A phenylalanine on a helix of the target, a DUF4286 family protein, stood out in this binding site, with a stretch of strand and loop nearby. The starting binder, a 116-residue nanobody, gathered framework and CDR side chains around that ring.

Target sequence: MPYIIVYITYPTDLAPEVTEKFFEVVKELPFEKELGKETIPVASNANTHGIEVISIMEVKKGKLEEAWAWGRKRMGMFQSIKGLEYEMRLWSTLAEALEGTDYSHPE

Starting nanobody: EVQLVESGGGQVETGGSLRLSCQASGSTEDIYMYAWFRQRPGKEREFVATIDVLNGFTTYGSSVKGRFTISRDNAKSTVYLQMNSLKPEDTAVYYCYAMSLDSSSWGQGTQVTVSS

Structure prediction before any mutation:
């Protein structure tokens, strides 16, 4: 089960607008348990350069295309906010990195 | 399962203050964010304030920024909304909201009425 990790950054003064959009996104495109597990739905940090957000989900076997499409739809709802930037990345789990080695992973 | 119960609502004059409380119970260890929402007469429910459980970061709606403060008790089971410089436009039912890893929960709401 790979991770989809979303990285979001925006200036601090956009926080009210981004927060309103976030609640709209959660309402319109709620997480579907069939896709996987939201390991970290939202983790945030505020610093002198702005606000940084990380969202992490584990994707069920065979659901990667659907989960990626869902993530793109969610991020599409944020695209109207000028000054917000994002990146979606796919990450392997430890278990996936160890597949085909002599080292077993207790799942 | 998380249960949320609001208290502290009531009637107050313009310029007054109220402190709302939200008691969380049940599986509270999975909560990562609390929020206050309100529904003004004839309007849709709108966000008022949020607080991140881990790092304490707060966000406010533009109409309440500078007047309202969200906070948590050190025991981490109670969330507050300090409402200062109240206006008639703040009259609403105020709802506590909690987000957990796989679910969200709403309180029943508490009425706040600001008279002129």
């Amino acid at each position: 089960m790979p991770y989809i990790i979303v990285y979001i950054t925006y200036p601090t003064d956009l926080a009210p607008e981004v927060t309103e959009k976030f609640f709209e996104v959660v309402k319109e495109l709620p997480f579907e348990k069939e896709l996987g597990k939201e390991t970290i739905p939202v983790a945030s940090n505020a610093n002198t350069h702005g606000i940084e957000v990380i969202s992490i989900m584990e994707v069920k076997k065979g659901k990667l295309e659907e989960a990626w499409a869902w993530g793109r739809k969610r991020m599409g709802m944020f695209q109207s906010i000028k000054g917000l930037e994002y990146e979606m990345r796919l990450w392997s789990t430890l278990a996936e990195a160890l597949e085909g080695t002599d080292y077993s992973h207790p799942e | 399962e998380v249960q949320l119960v609001e208290s502290g609502g009531g009637q107050v004059e313009t310029g007054g203050s109220l402190r709302l409380s939200c008691q969380a119970s049940g599986s509270t260890e999975d909560i990562y964010m609390y929020a206050w929402f309100r529904q003004r007469p004839g309007k849709e429910r709108e966000f008022v304030a949020t607080i991140d459980v881990l790092n304490g970061f707060t966000t406010y709606g533009s109409s309440v920024k500078g007047r309202f403060t969200i906070s948590r008790d050190n025991a981490k089971s109670t969330v507050y909304l300090q409402m200062n410089s109240l206006k008639p436009e703040d009259t609403a039912v105020y709802y506590c909201y909690a987000m957990s890893l796989d679910s969200s929960s709403w309180g029943q709401g508490t009425q706040v009425t600001v008279s002129s």

Residues are numbered sequentially along each chain, without an antibody scheme. Every structure and binding effect described here was computed, and none was measured.

## Design 1: T59Y/Y97Q

In the starting nanobody, CDR2's T59 rested on target A15 and T19, and CDR3's Y97 met the target's phenylalanine, F23. Relative to the start, T59Y/Y97Q made the predicted interaction weaker. No reliable pose emerged to show which change was responsible, and the start remained the current lead.

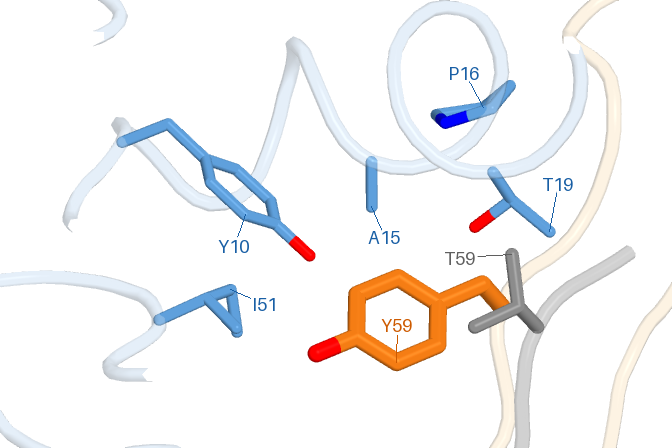
T59Y near target A15, P16 and T19, with the old side chain gray, the new one orange and target residues blue. Here and below, any dashes link polar atoms that lie close in one sampled model; a bond that most other predictions lack is treated as absent in the text.

## Design 2: M33L/D52M

CDR1's M33 lay against target F22 and F23, while CDR2's D52 only grazed target S44. M33L/D52M was predicted to favor complex formation and became the current lead. L33 kept contact with target F23, M52 reached target V42, and binder T59 traded its packing on target T19 for a hydrogen bond. Replacing a carboxylate with a nonpolar chain near a valine may have helped, though neither change was tested alone.

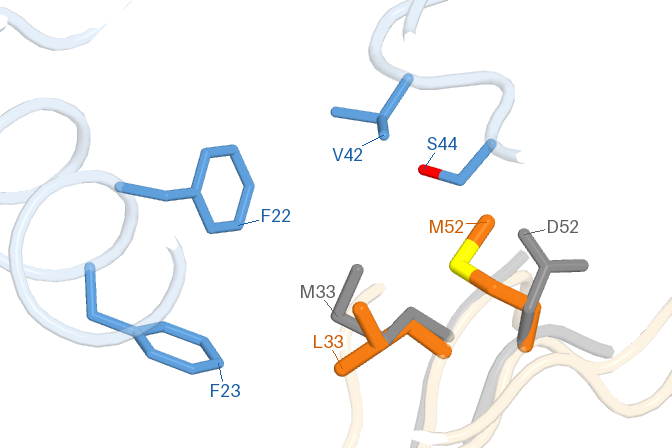
M33L/D52M with target F22, F23, V42 and S44.

## Design 3: A35G/T59N/Y97M

CDR1's A35 brushed target F23, Y97 leaned on that ring, and T59 touched target A15 while hydrogen-bonding to T19. Versus the current lead, A35G/T59N/Y97M was predicted to bind far worse. The pose was too uncertain to read, but the changes may have loosened the pocket around target F23.

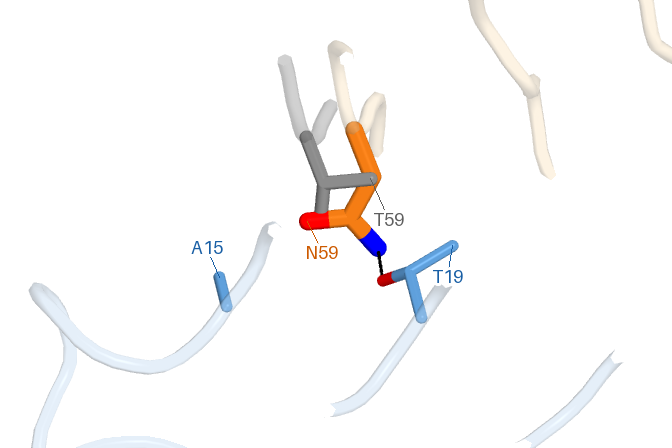
T59N beside target A15 and T19.

## Design 4: Y32T/F57M/T59Q

CDR1's Y32 covered target P41 and V42, CDR2's F57 spanned target S44, N45, A46 and I51, and T59 held target A15 and T19. Y32T/F57M/T59Q weakened the modelled interaction relative to the current lead. M57 kept the ring's partners, but T32 lost target V42, and Q59 touched the helix without a hydrogen bond. Either loss could have contributed.

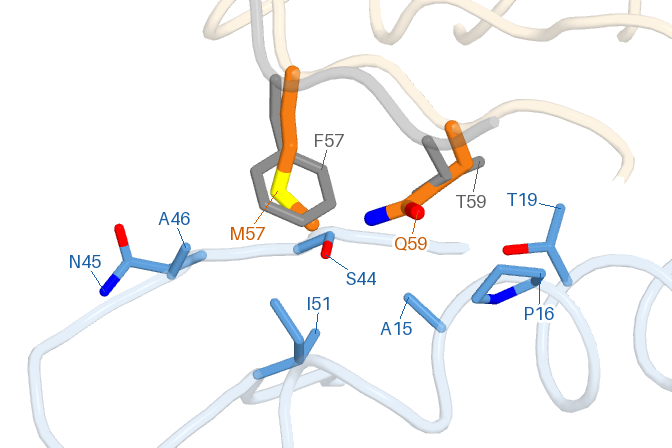
F57M/T59Q with target A15, T19, S44, N45, A46 and I51.

## Design 5: D102E/S104D

In CDR3, D102 just reached target K33, and S104 had no stable partner. D102E/S104D favored complex formation in the prediction, and both changes joined the current lead. Neither new side chain held a steady contact with the target, so the contacts did not explain the gain.

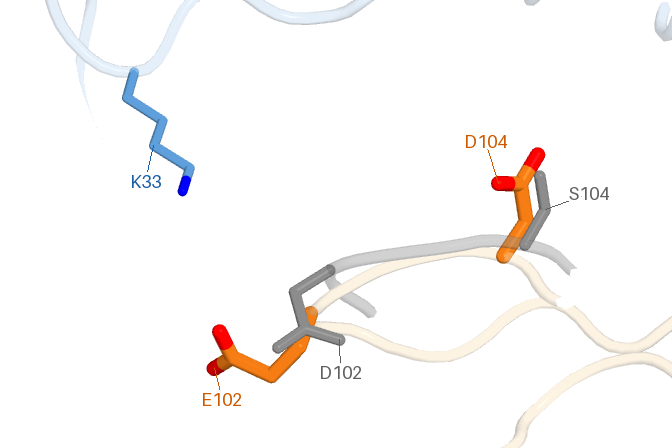
D102E/S104D with target K33.

## Design 6: M52E/F57L/L101S

M52 now sat against target S44, F57 covered target S44 to A46 and I51, and CDR3's L101 rested on target P41. Versus the current lead, M52E/F57L/L101S was expected to bind worse. E52 hydrogen-bonded to target S44, but L57 and S101 made only glancing contacts, and binder T59 lost its bond to target T19. The new polar contact apparently did not repay those losses.

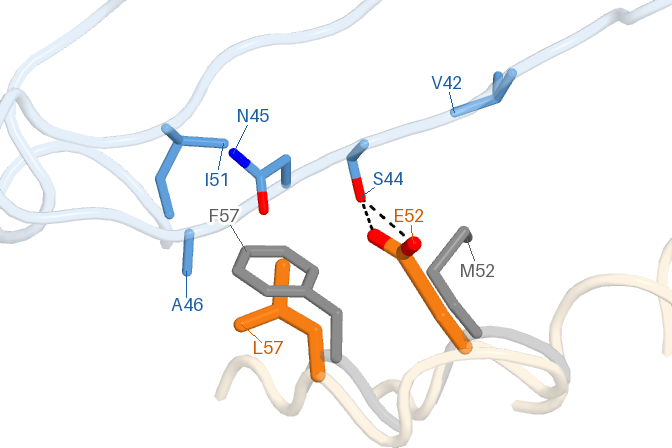
M52E/F57L with target V42, S44, N45, A46 and I51.

## Design 7: N55V/Y97F

CDR2's N55 hydrogen-bonded to the backbone of target S44, and Y97 lay against target F23. N55V/Y97F made the computed interaction weaker than the current lead's. F97 preserved the ring contact, whereas V55 merely skimmed target S44. Binder F57 and T59 also lost their packing on target N45 and A15, respectively. Valine's side chain cannot hydrogen-bond, making it the likelier cause.

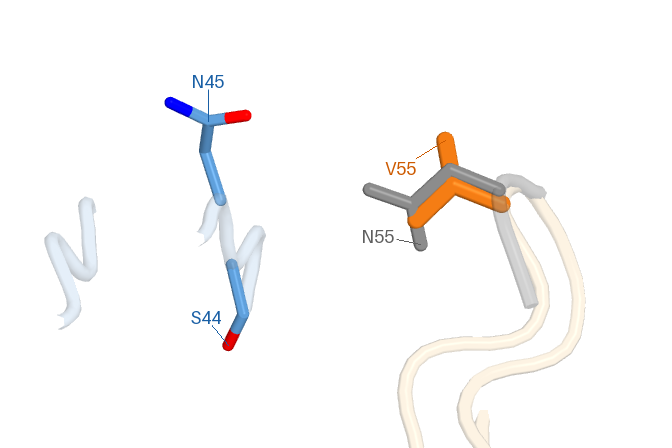
N55V beside target S44 and N45.

## Design 8: T50S/F57Y/L101M

CDR2's T50 touched target F23, F57 lay across target S44 to A46 and I51, and L101 met target P41. T50S/F57Y/L101M was predicted to strongly disfavor complex formation compared with the current lead. Although each change was chemically conservative, together they gave no trustworthy pose, leaving the cause unknown.

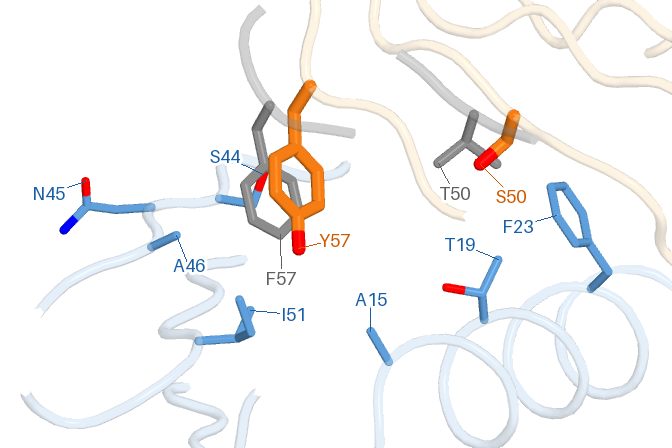
T50S/F57Y with target T19, F23, S44, N45, A46 and I51.

## Design 9: N55L/F57L/L101Y

N55 bonded to the target backbone at S44, F57 covered that strand, and L101 contacted target P41. Versus the current lead, N55L/F57L/L101Y bound far worse in the model. Y101 still reached target P41, but both new leucines only grazed the strand, and binder T59 lost its bond to target T19. CDR2 had probably lost much of its grip.

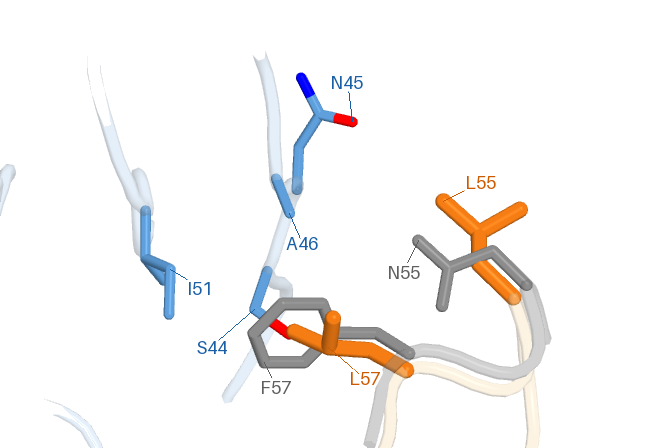
N55L/F57L with target S44, N45, A46 and I51.

## Design 10: Y32N/N55F

Y32 rested on target P41 and V42, and N55 supplied the bond to target S44. Y32N/N55F made the predicted interaction much weaker than the current lead's. No dependable pose was found. Plausibly, a small amide could not replace the ring's packing, nor a ring the amide's hydrogen bond.

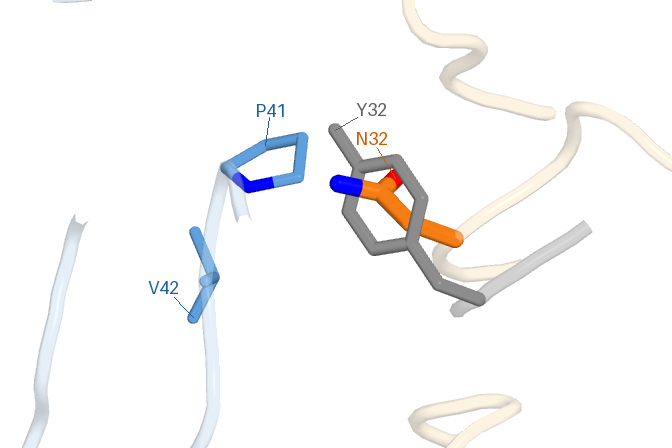
Y32N beside target P41 and V42.

## Design 11: M52D/L101T/E102D

M52 contacted target S44, L101 contacted target P41, and E102 had no lasting partner. Against the current lead, M52D/L101T/E102D was computed to disfavor complex formation heavily. D52 only brushed target A43 and S44, T101 scarcely reached target E38, and D102 stayed unengaged. Binder F57 also slipped off target S44 and N45, suggesting that the shorter, polar side chains supported the interface poorly.

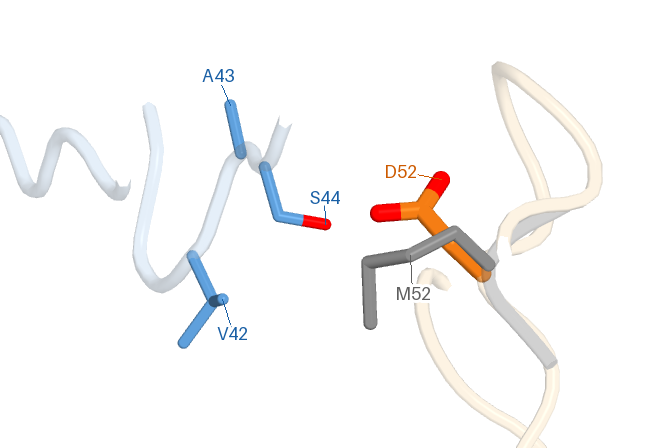
M52D with target V42, A43 and S44.

## Design 12: Y32F/T59N

Y32 lay on target P41 and V42, while T59 touched target A15 and bonded to T19. Versus the current lead, Y32F/T59N was predicted to bind far worse. Both replacements kept those contacts, and only framework F47's packing on target P16 disappeared. The contacts offered little explanation for so large a drop.

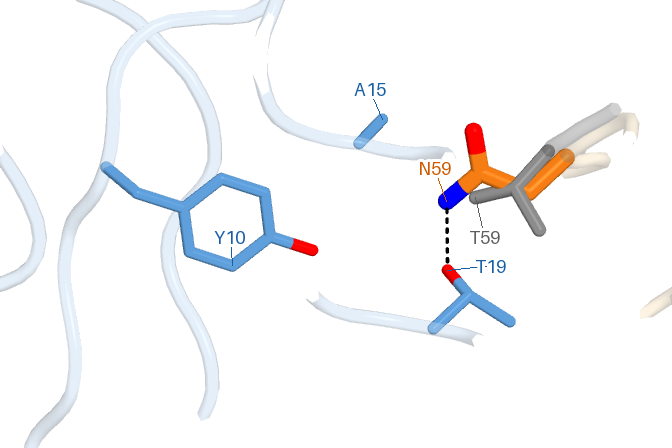
T59N with target Y10, A15 and T19.

## Design 13: N55F/L101D

N55 held the backbone of target S44, and L101 sat on target P41. N55F/L101D greatly weakened the modelled interaction relative to the current lead. F55 found no stable partner, and D101 only skimmed target K37, E38 and P41. Binder T59 gained packing on target T19, but F47 and F57 lost target P16 and N45, respectively. Losing the backbone bond and placing an acid near target E38 may both have hurt.

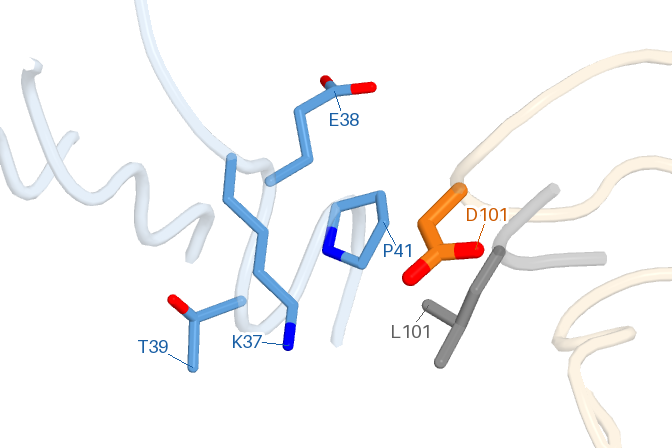
L101D with target K37, E38, T39 and P41.

## Design 14: F57L/S100L/L101S

F57 spanned target S44 to A46 and I51, CDR3's S100 had no steady contact, and L101 met target P41. F57L/S100L/L101S was predicted to favor complex formation and became the current lead.

L57 kept target S44 and N45, L100 lightly touched target E38 and P41, and S101 hydrogen-bonded to the backbone of E38. Binder Y32 left target V42 for I40 and a bond to the T39 backbone. Binder M52 gained target A43, while T59 lost its bond to target T19. Design 6 had paired the same F57L/L101S with M52E, so context mattered: L100 may have reseated CDR3, or E52 may have masked a benefit.

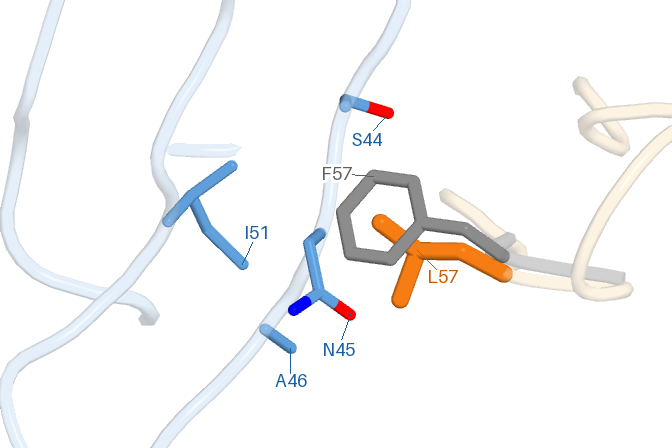
F57L with target S44, N45, A46 and I51.

## Design 15: L57G/E102D

L57 rested on target S44 and N45. E102 now lay against target F31 and E38, with backbone-mediated hydrogen bonds to the latter. Versus the current lead, L57G/E102D was expected to bind far worse. G57 made no steady contact, and D102 shifted to target K33. Glycine offered no side chain to pack, and aspartate was perhaps too short to keep glutamate's contacts.

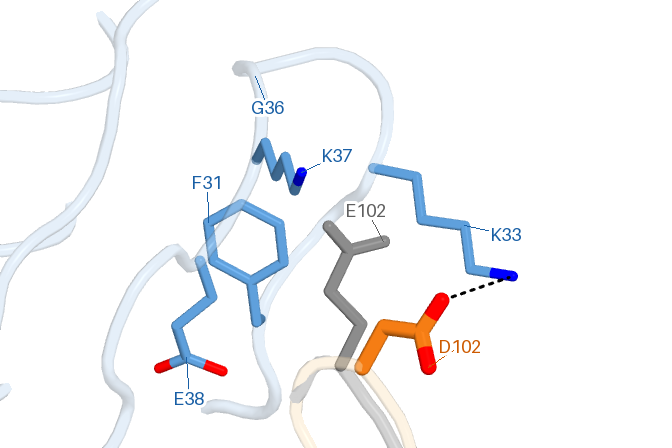
E102D with target F31, K33 and E38.

## Design 16: L33I/L57I/L100M

L33 grazed target F23 and V42, L57 covered target S44 and N45, and L100 brushed target E38 and P41. L33I/L57I/L100M made the computed interaction far weaker than the current lead's. I33 settled on target V42, I57 kept only target N45, M100 stayed peripheral, and binder M99 lost target P41. Isoleucine's branching near the backbone may have disturbed the fit.

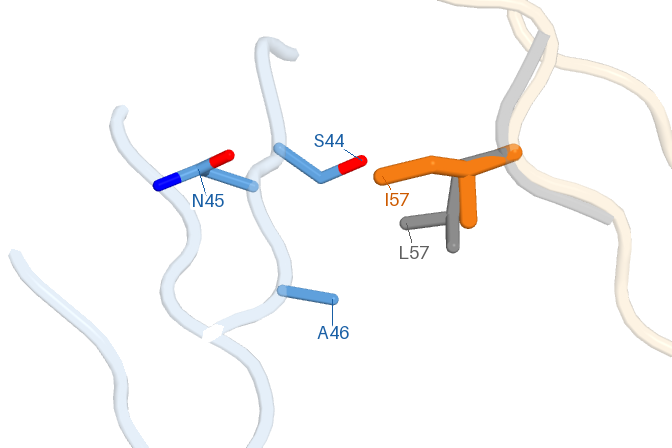
L57I with target S44, N45 and A46.

## Design 17: L33F/L57R

L33 lightly touched target F23 and V42, and L57 lay on target S44 and N45. Against the current lead, L33F/L57R was predicted to strongly disfavor complex formation. F33 pressed on target F22, F23 and V42, but R57 moved to target A46, and binder M52 lost target V42 and A43. The larger ring may have displaced M52, or arginine may have suited the strand poorly.

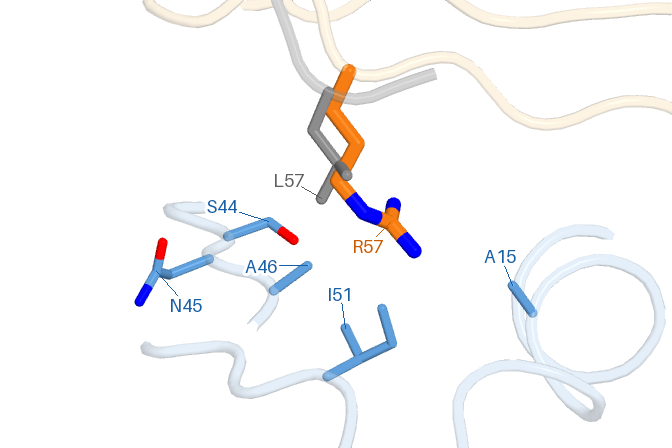
L57R with target A15, S44, N45, A46 and I51.

## The final design and what the target wanted

Design 14 was the best overall, carrying M33L/D52M/F57L/S100L/L101S/D102E/S104D. It was predicted to bind far better than the start, with moderate confidence in its modelled interface.

Final nanobody: EVQLVESGGGQVETGGSLRLSCQASGSTEDIYLYAWFRQRPGKEREFVATIMVLNGLTTYGSSVKGRFTISRDNAKSTVYLQMNSLKPEDTAVYYCYAMLSESDSWGQGTQVTVSS

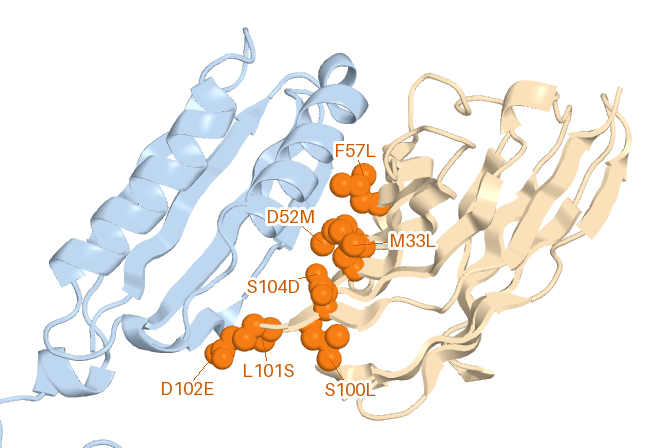
The final complex, with the target pale blue, the binder pale orange and side chains that differ from the start as orange spheres.

The predictions favored a largely aromatic pocket for target F23, built from binder F37, F47, T50 and Y97, with M99 on target F22, V26 and P41. Along the target's strands, they favored hydrogen bonds to the backbone: from binder Y32 to T39, N55 to S44, and S101 and E102 to E38. Nonpolar binder M52 and L57 covered target V42 to N45, the small T59 fitted against the helix, and leucines at binder positions 33 and 100 touched only lightly.

Predicted binding fell in every design that replaced binder Y32, T59 or Y97, made position 55 hydrophobic, returned an acid to 52, or shortened E102. Glycine, isoleucine and arginine at 57 also accompanied large losses. Because changes always came in groups, these are patterns to avoid provisionally, and a change that loses in one combination may gain in another.